The target is a DNA methyltransferase from Bacillales, or possibly one domain of it. The site in question combines a strand with neighbouring loops and helices, and is rich in lysine and arginine.

Target sequence: MRVIAGEHKGRALKAVPNQLTRPTTDKVKESLFSVLGPFFDGGECLDLFAGSGGLGIEALSRGMTHCIFVDKQGKAVETIKQNLTTLRLTDNSEVYRNDALRALKAVVKREKQFDLIFLDPPYHKMSYEGLLEQISEAGILGADGRIVCEHDAKKELPEFIAGLQAVKQDVYGNTTAITIYQAAREDE

Starting sequence of the 87-residue minibinder: EPVSVEEAARILNALLYWAEENFPDVDFMVGTRGDKLVIQLDGHTLLFDAETQTGVHYDPDGNSVPVDFDELVRRAIEVIEEFVRRN

A model of the two together, with the target as the first chain:
């Protein structure tokens, strides 16, 4: 797996050792970031289930200023740090070994807002609806911010939830779906 | 006396595990920001650079105080204790 575009295009990323879970594919990343960007002029990212850091690192390569990476697994955190060091992105990053819900509560107390929030929890272990409600009510999503949910294609996520609206829903290879939320618009 | 990055991380993670076990409502994270160790704790940020043996405690209002490692750990414990007294 590699960085697809931006400053670090073509650079290889290490996978998390001894995990059987598949990282986001290059094709999925390319499609996703064509919708999100394709490039950014700064901004703040939160990657709550970062794995190898692939999504957050792609966002940084494409012009995001800073990314907070969270993963519960020590091997994932070590892999994220190795990838960031290799790419010289450590000064653009914070890395935490923590449960996602605890990390979310801590982030809320910093009064920080995010332009991109990535949610890719382990298969069958988390309520996406609960995470979306917490993020929306916490006020950490910036005005034009987007929440990116990578989930099982068999899981249908709601079009509307907690003041958020799904603005993109795609399925890849019958196994992986991407749903992108943003704040639902009121009439101007 | 200097503390290695490995020993500093070990001590901070021990504090984290103690805090999680005894006060699960405290928002406590230990991680890295650049080359520094960082604690995020109840709106406070505490940073430590093991290479220079220097750290900083930022309160929730953004005021900062330079600290060494022993003082950083002591201040982290004080923040937890104040949280407990408040709740």
């Amino acid at each position: 797996m590699r960085v697809i575009a931006g400053e670090h295009k073509g650079r290889a990323l290490k996978a998390v050792p001894n995990q059987l879970t598949r990282p986001t594919t290059d094709k999925v990343k390319e499609s996703l970031f064509s919708v999100l960007g394709p490039f950014f002029d700064g901004g703040e990212c939160l990657d709550l289930f970062a794995g190898s850091g692939g999504l957050g690192i792609e966002a940084l390569s494409r012009g995001m200023t800073h990314c907070i990476f969270v993963d519960k697994q020590g091997k994932a955190v070590e892999t994220i740090k190795q990838n960031l060091t290799t790419l010289r992105l450590t000064d653009n990053s914070e890395v935490y070994r923590n449960d996602a819900l605890r990390a979310l509560k801590a982030v809320v107390k910093r009064e920080k807002q995010f332009d991109l929030i990535f949610l890719d929890p382990p298969y069958h272990k988390m309520s996406y609806e609960g995470l979306l409600e917490q993020i929306s009510e916490a006020g950490i999503l910036g005005a034009d911010g987007r929440i990116v949910c990578e989930h099982d294609a068999k899981k249908e996520l709601p079009e509307f939830i907690a003041g958020l609206q799904a603005v993109k829903q795609d399925v890849y290879g019958n196994t992986t779906a991407i749903t992108i939320y943003q704040a639902a618009r009121e009439d101007e | 006396e200097p503390v290695s990055v490995e020993e500093a991380a070990r001590i901070l993670n021990a504090l984290l595990y103690w805090a999680e076990e005894n006060f699960p409502d405290v928002d406590f994270m230990v991680g890295t920001r650049g080359d520094k160790l960082v604690i995020q704790l109840d709106g406070h940020t505490l940073l430590f650079d093991a290479e220079t043996q220097t750290g900083v405690h930022y309160d929730p209002d953004g005021n900062s105080v330079p600290v060494d490692f022993d003082e950083l750990v002591r201040r982290a414990i004080e923040v937890i204790e104040e949280f407990v007294r408040r709740n």

Every structure and binding change described here is a computational prediction, not an experimental observation. Each variant is compared with the parent sequence, meaning the best design up to that point, and all substitutions are in the binder.

Q: What does T32V+F83Y do to the starting design?

A: The modelled interaction gets weaker, and neither substitution is kept. Binder loop residue T32 rests against target K81 and makes a backbone hydrogen bond with target V95, while F83, in the binder's second helix, has no consistent contact. The variant cannot be placed reliably, so its contacts offer no explanation.

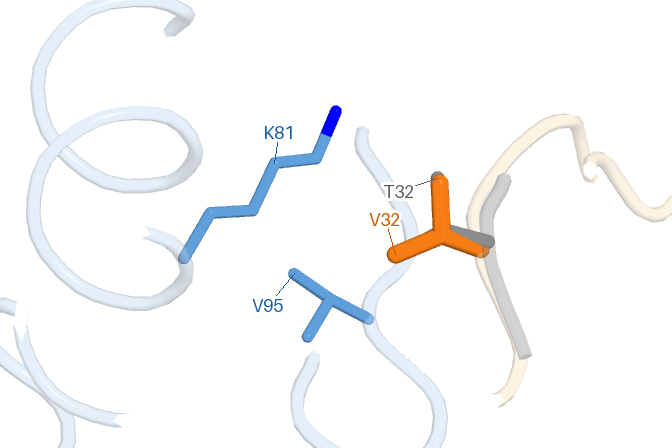
T32V beside target K81 and V95, with the old side chain in gray, the new one in orange and target residues in blue. Here and below, any dashes link polar atoms that lie close in one sampled model; the text follows the consensus of the predictions, so the two can differ.

Q: How does F28M+R33K fare?

A: It is strongly favored by the calculation and becomes the parent sequence. In the binder's first strand, F28 only grazes target N98, whereas M28 forms a backbone hydrogen bond to it. Binder K33, like the arginine before it, lies against target E94 and near the positive R110, and binder D35 now approaches the negative target D91. Flexible methionine may let the strand settle better, but the two substitutions are not separated here.

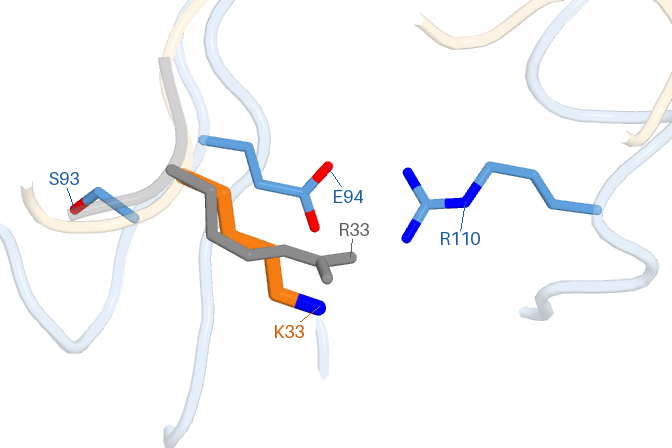
R33K with target S93, E94 and R110.

Q: What follows from G34N+Q40Y?

A: The modelled interaction gets much weaker, so the parent sequence stands. Binder G34 makes backbone hydrogen bonds with target T90 and S93, which asparagine merely brushes. In the binder's second strand, Y40 still packs against target Y96 and R110 but lacks glutamine's hydrogen bond to Y96. These losses apparently outweigh a new salt bridge from binder K33 to target E94 and a hydrogen bond from binder D35 to target T90.

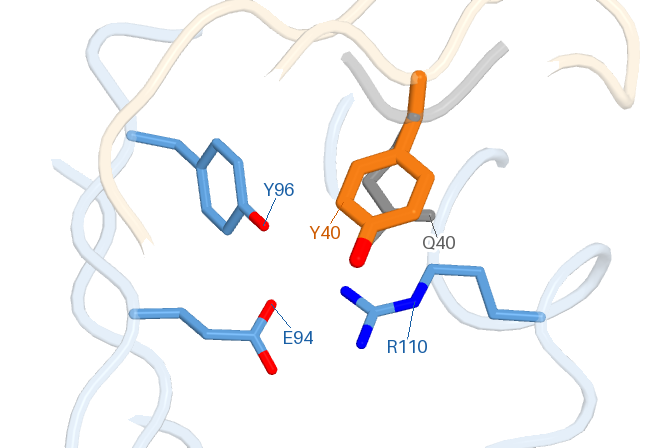
Q40Y with target E94, Y96 and R110.

Q: How does T32V+K33R compare with the parent sequence?

A: The calculation disfavors it, and it is dropped. Binder V32 keeps the backbone bond to target V95 and adds packing against target K81 and V95, while binder R33 gains a salt bridge with target E94. Elsewhere, binder D35 moves away from target D91, but binder E20 loses its salt bridge with target R102. Local gains may therefore come at a cost across the interface.

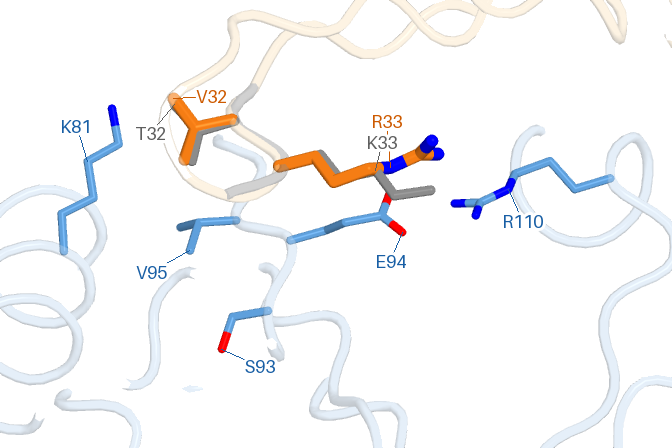
T32V+K33R with target K81, S93, E94, V95 and R110.

Q: What is the effect of D27P?

A: The modelled interaction gets much stronger, and D27P is carried forward. In the loop before the binder's first strand, D27 packs against target K105 and A106 and forms salt bridges with target K105 and K109. Proline gives up the bridges and packs against both lysines. Its ring restricts the backbone, which may hold the loop in a suitable shape while offering nonpolar surface to the lysines' hydrocarbon stems.

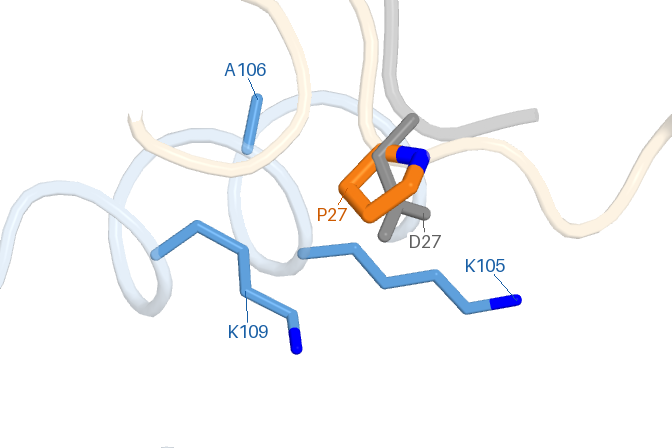
D27P with target K105, A106 and K109.

Q: What happens with M28Q?

A: This variant is disfavored by the calculation, so methionine stays. The backbone hydrogen bond to target N98 disappears, leaving glutamine only skimming target N98 and A106, and binder G34 loses its backbone bond with target S93. The side chain here seems to influence how the binder's backbone sits.

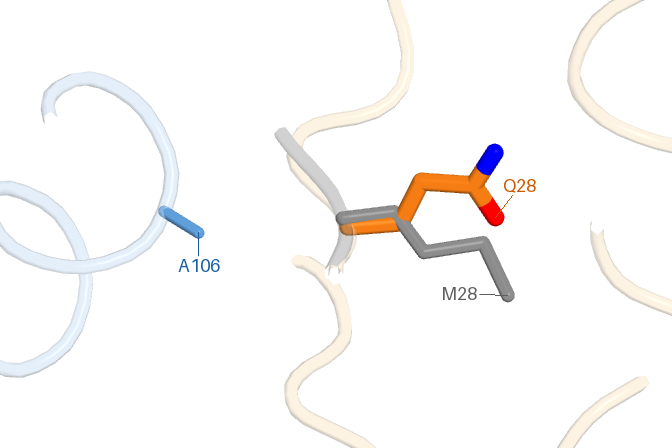
M28Q beside target A106.

Q: Where does V38A leave the design?

A: The modelled interaction is essentially unchanged, and the parent sequence keeps valine. Both side chains pack against target Y96 from the binder's second strand, which suggests that valine's extra bulk adds little.

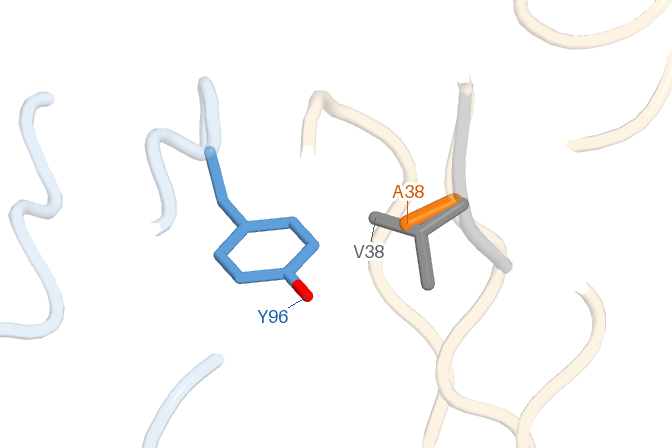
V38A beside target Y96.

Q: What does the calculation make of G31Y+D42E?

A: It strongly disfavors the pair, which is discarded. In the binder's loops, G31 lightly touches target V95 and Y96, and D42 forms a salt bridge with target K109. No dependable arrangement emerges for the variant. Tyrosine may be too large for glycine's place, though the longer acid at position 42 could also contribute.

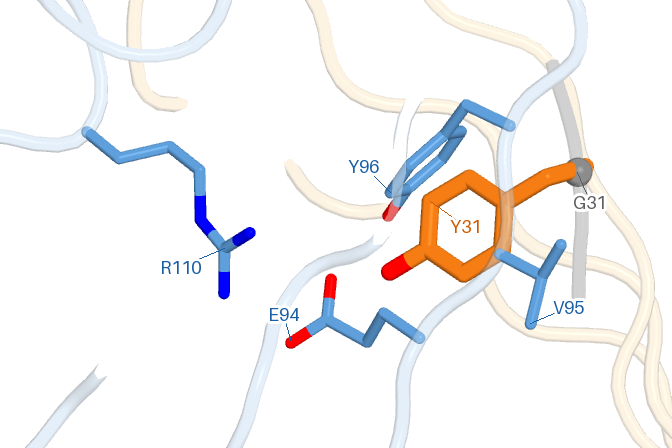
G31Y laid onto the parent sequence's pose, with target E94, V95, Y96 and R110.

Q: How does G31I fare?

A: The modelled interaction gets far weaker, and glycine is retained. Where binder G31 lies just against target V95 and Y96, isoleucine leaves the complex without a trustworthy placement. As with tyrosine, a plausible reading is that the binder passes too close to the target strand to fit a bulky side chain.

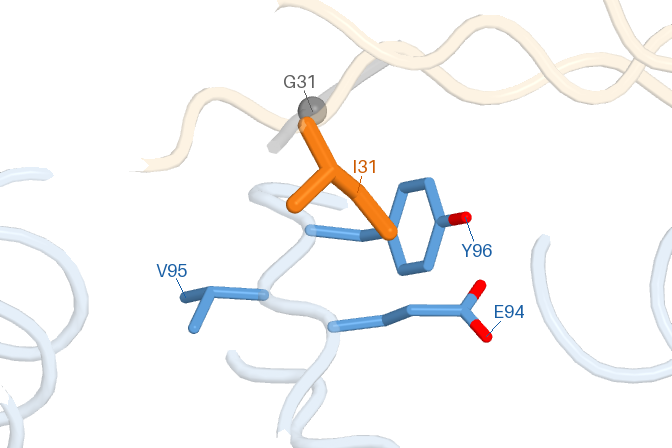
G31I laid onto the parent sequence's pose, with target E94, V95 and Y96.

Q: What comes of M29W?

A: It is heavily disfavored by the calculation and is not adopted. From the binder's first strand, M29 nestles against target Y96, A103 and A106, a largely nonpolar patch between strand and helix. The variant's position is uncertain, but a broad, rigid indole probably cannot fit where slender methionine does.

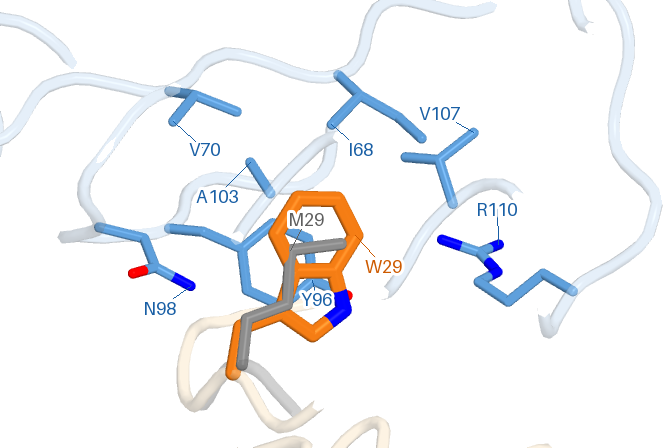
M29W among target residues including Y96, N98, A103, V107 and R110.

Q: What does D35R+D42L do?

A: A weaker modelled interaction results, leaving the parent sequence in place. Binder R35 ends the like-charge pairing with target D91 but finds no lasting partner. Binder L42 loses the salt bridge with target K109 and hardly reaches it. Binder P27 gains packing against target A106, while binder E20 loses packing against target R102. The missing bridge is a plausible cause, though it is not isolated.

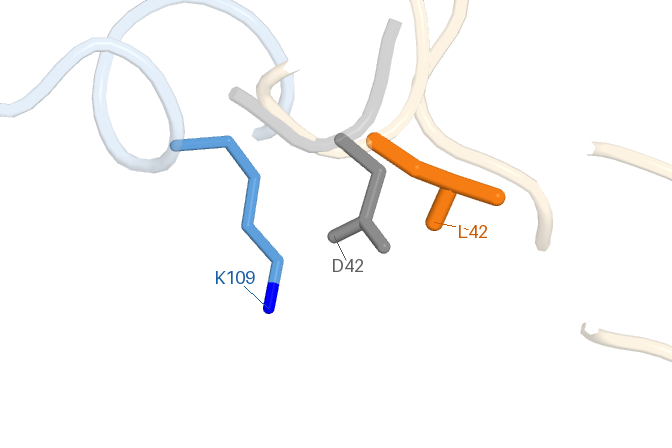
D42L beside target K109.

Q: How does E20N+P24Q turn out?

A: The calculation shows no real preference, and the pair is not carried forward. In the binder's first helix, N20 still lies against target R102 but lacks glutamate's salt bridge. Binder Q24 loses proline's faint touch on that arginine. Either these contacts matter little or the two effects offset each other.

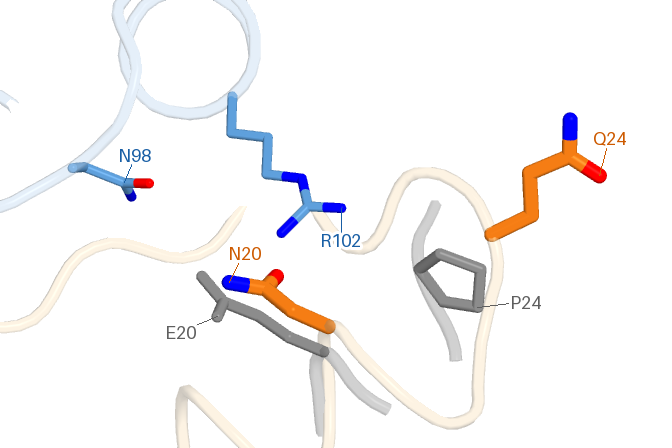
E20N+P24Q with target N98 and R102.

Q: What is the result of V30F?

A: The modelled interaction gets weaker, so valine remains. Either side chain in the binder's first strand only brushes target Y96 and R97, and binder M29 gains packing against target N98. The contacts do not explain the decline.

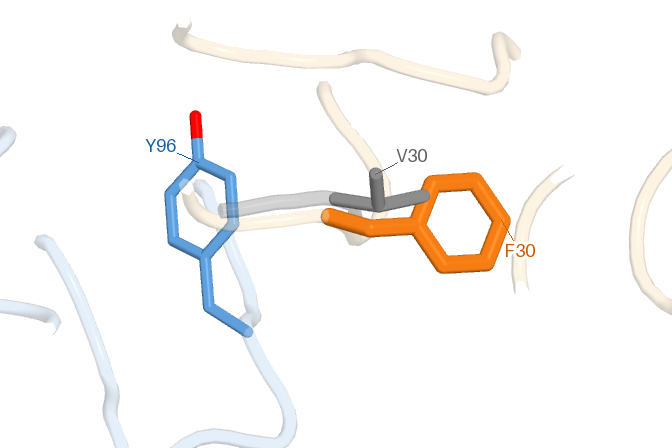
V30F beside target Y96.

Q: What happens with Y17D+E20N?

A: The modelled interaction gets stronger, making this the parent sequence. Binder Y17 has no steady partner, whereas D17 forms a salt bridge with target R97. Binder N20 trades the salt bridge with target R102 for a hydrogen bond to target N98 while still packing against R102. Along the same binder helix, N13 now hydrogen bonds to target R97 and L16 packs against it. Since E20N brings no gain alongside P24Q, the new acid may be what draws the helix in, but Y17D is not tested alone.

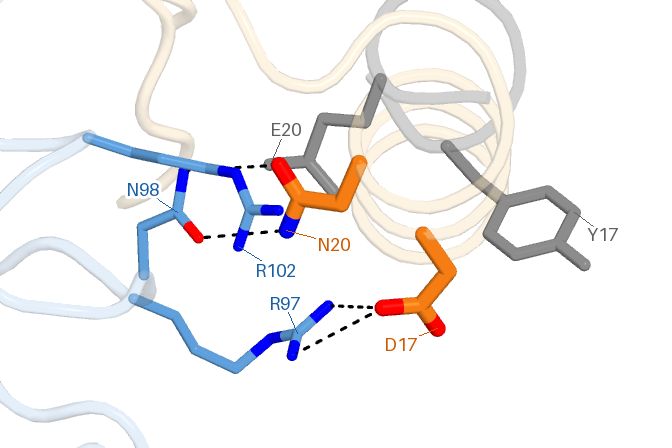
Y17D+E20N with target R97, N98 and R102.

Q: How does V30M compare?

A: The modelled interaction stays about level, and valine is kept. Both residues make a backbone hydrogen bond with target R97, although binder G34 loses its bond with target S93 in the variant. A contact through the backbone may allow some side-chain freedom, with V30F suggesting limits.

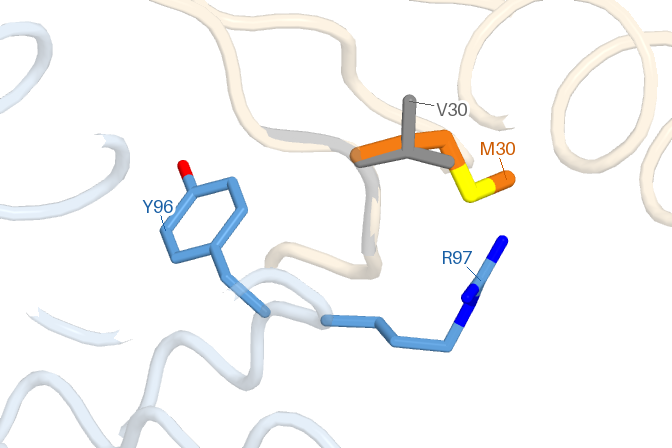
V30M with target Y96 and R97.

Q: What follows from M28E?

A: The calculation strongly disfavors it, and methionine stays. Binder E28 keeps the backbone bond to target N98 and adds a salt bridge with target R102, but binder N13 and L16 lose their hold on target R97. The new charge may shift the binder's first helix, costing more than the bridge provides.

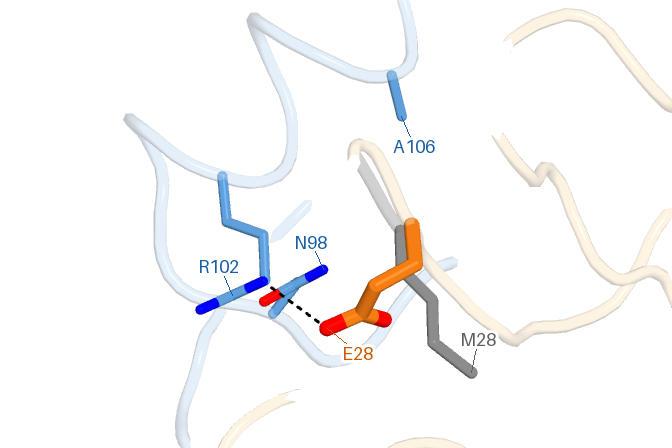
M28E with target N98, R102 and A106.

The best design overall carries Y17D+E20N+D27P+F28M+R33K. Its modelled interaction is much stronger than that of the start, and its interface is predicted with confidence.

Final sequence: EPVSVEEAARILNALLDWANENFPDVPMMVGTKGDKLVIQLDGHTLLFDAETQTGVHYDPDGNSVPVDFDELVRRAIEVIEEFVRRN

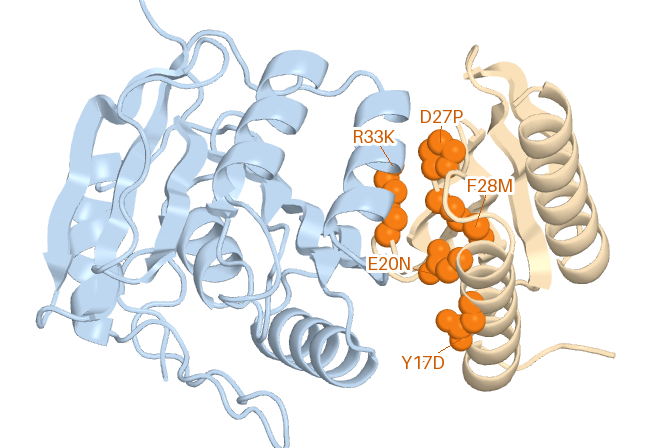
The whole final complex, with the target in pale blue, the binder in pale orange and side chains that differ from the start as orange spheres.

Against this target, the predictions favor a binder that lays its backbone along the target strand and adjoining loop, with binder positions 28, 30, 32 and 34 hydrogen bonding to target N98, R97, V95 and S93, respectively. Within that binder stretch, they prefer methionine to glutamine or glutamate at 28, methionine to tryptophan at 29 for the nonpolar patch, and glycine to bulky residues at 31. Position 30 accepts valine or methionine but is less suited to phenylalanine, and nearby position 38 accepts valine or alanine.

Around this core, the predictions favor proline at binder position 27 against target K105 and K109, and an acid at 17 together with asparagine at 20, facing target R97, N98 and R102. They also support keeping binder T32, K33 and G34, the Q40 amide that bonds to target Y96, and the D42 acid beside target K109, although that evidence comes from paired substitutions. Adding salt bridges for their own sake is best avoided: even on this positively charged site, variants that gain one while losing established contacts elsewhere are predicted to bind more weakly.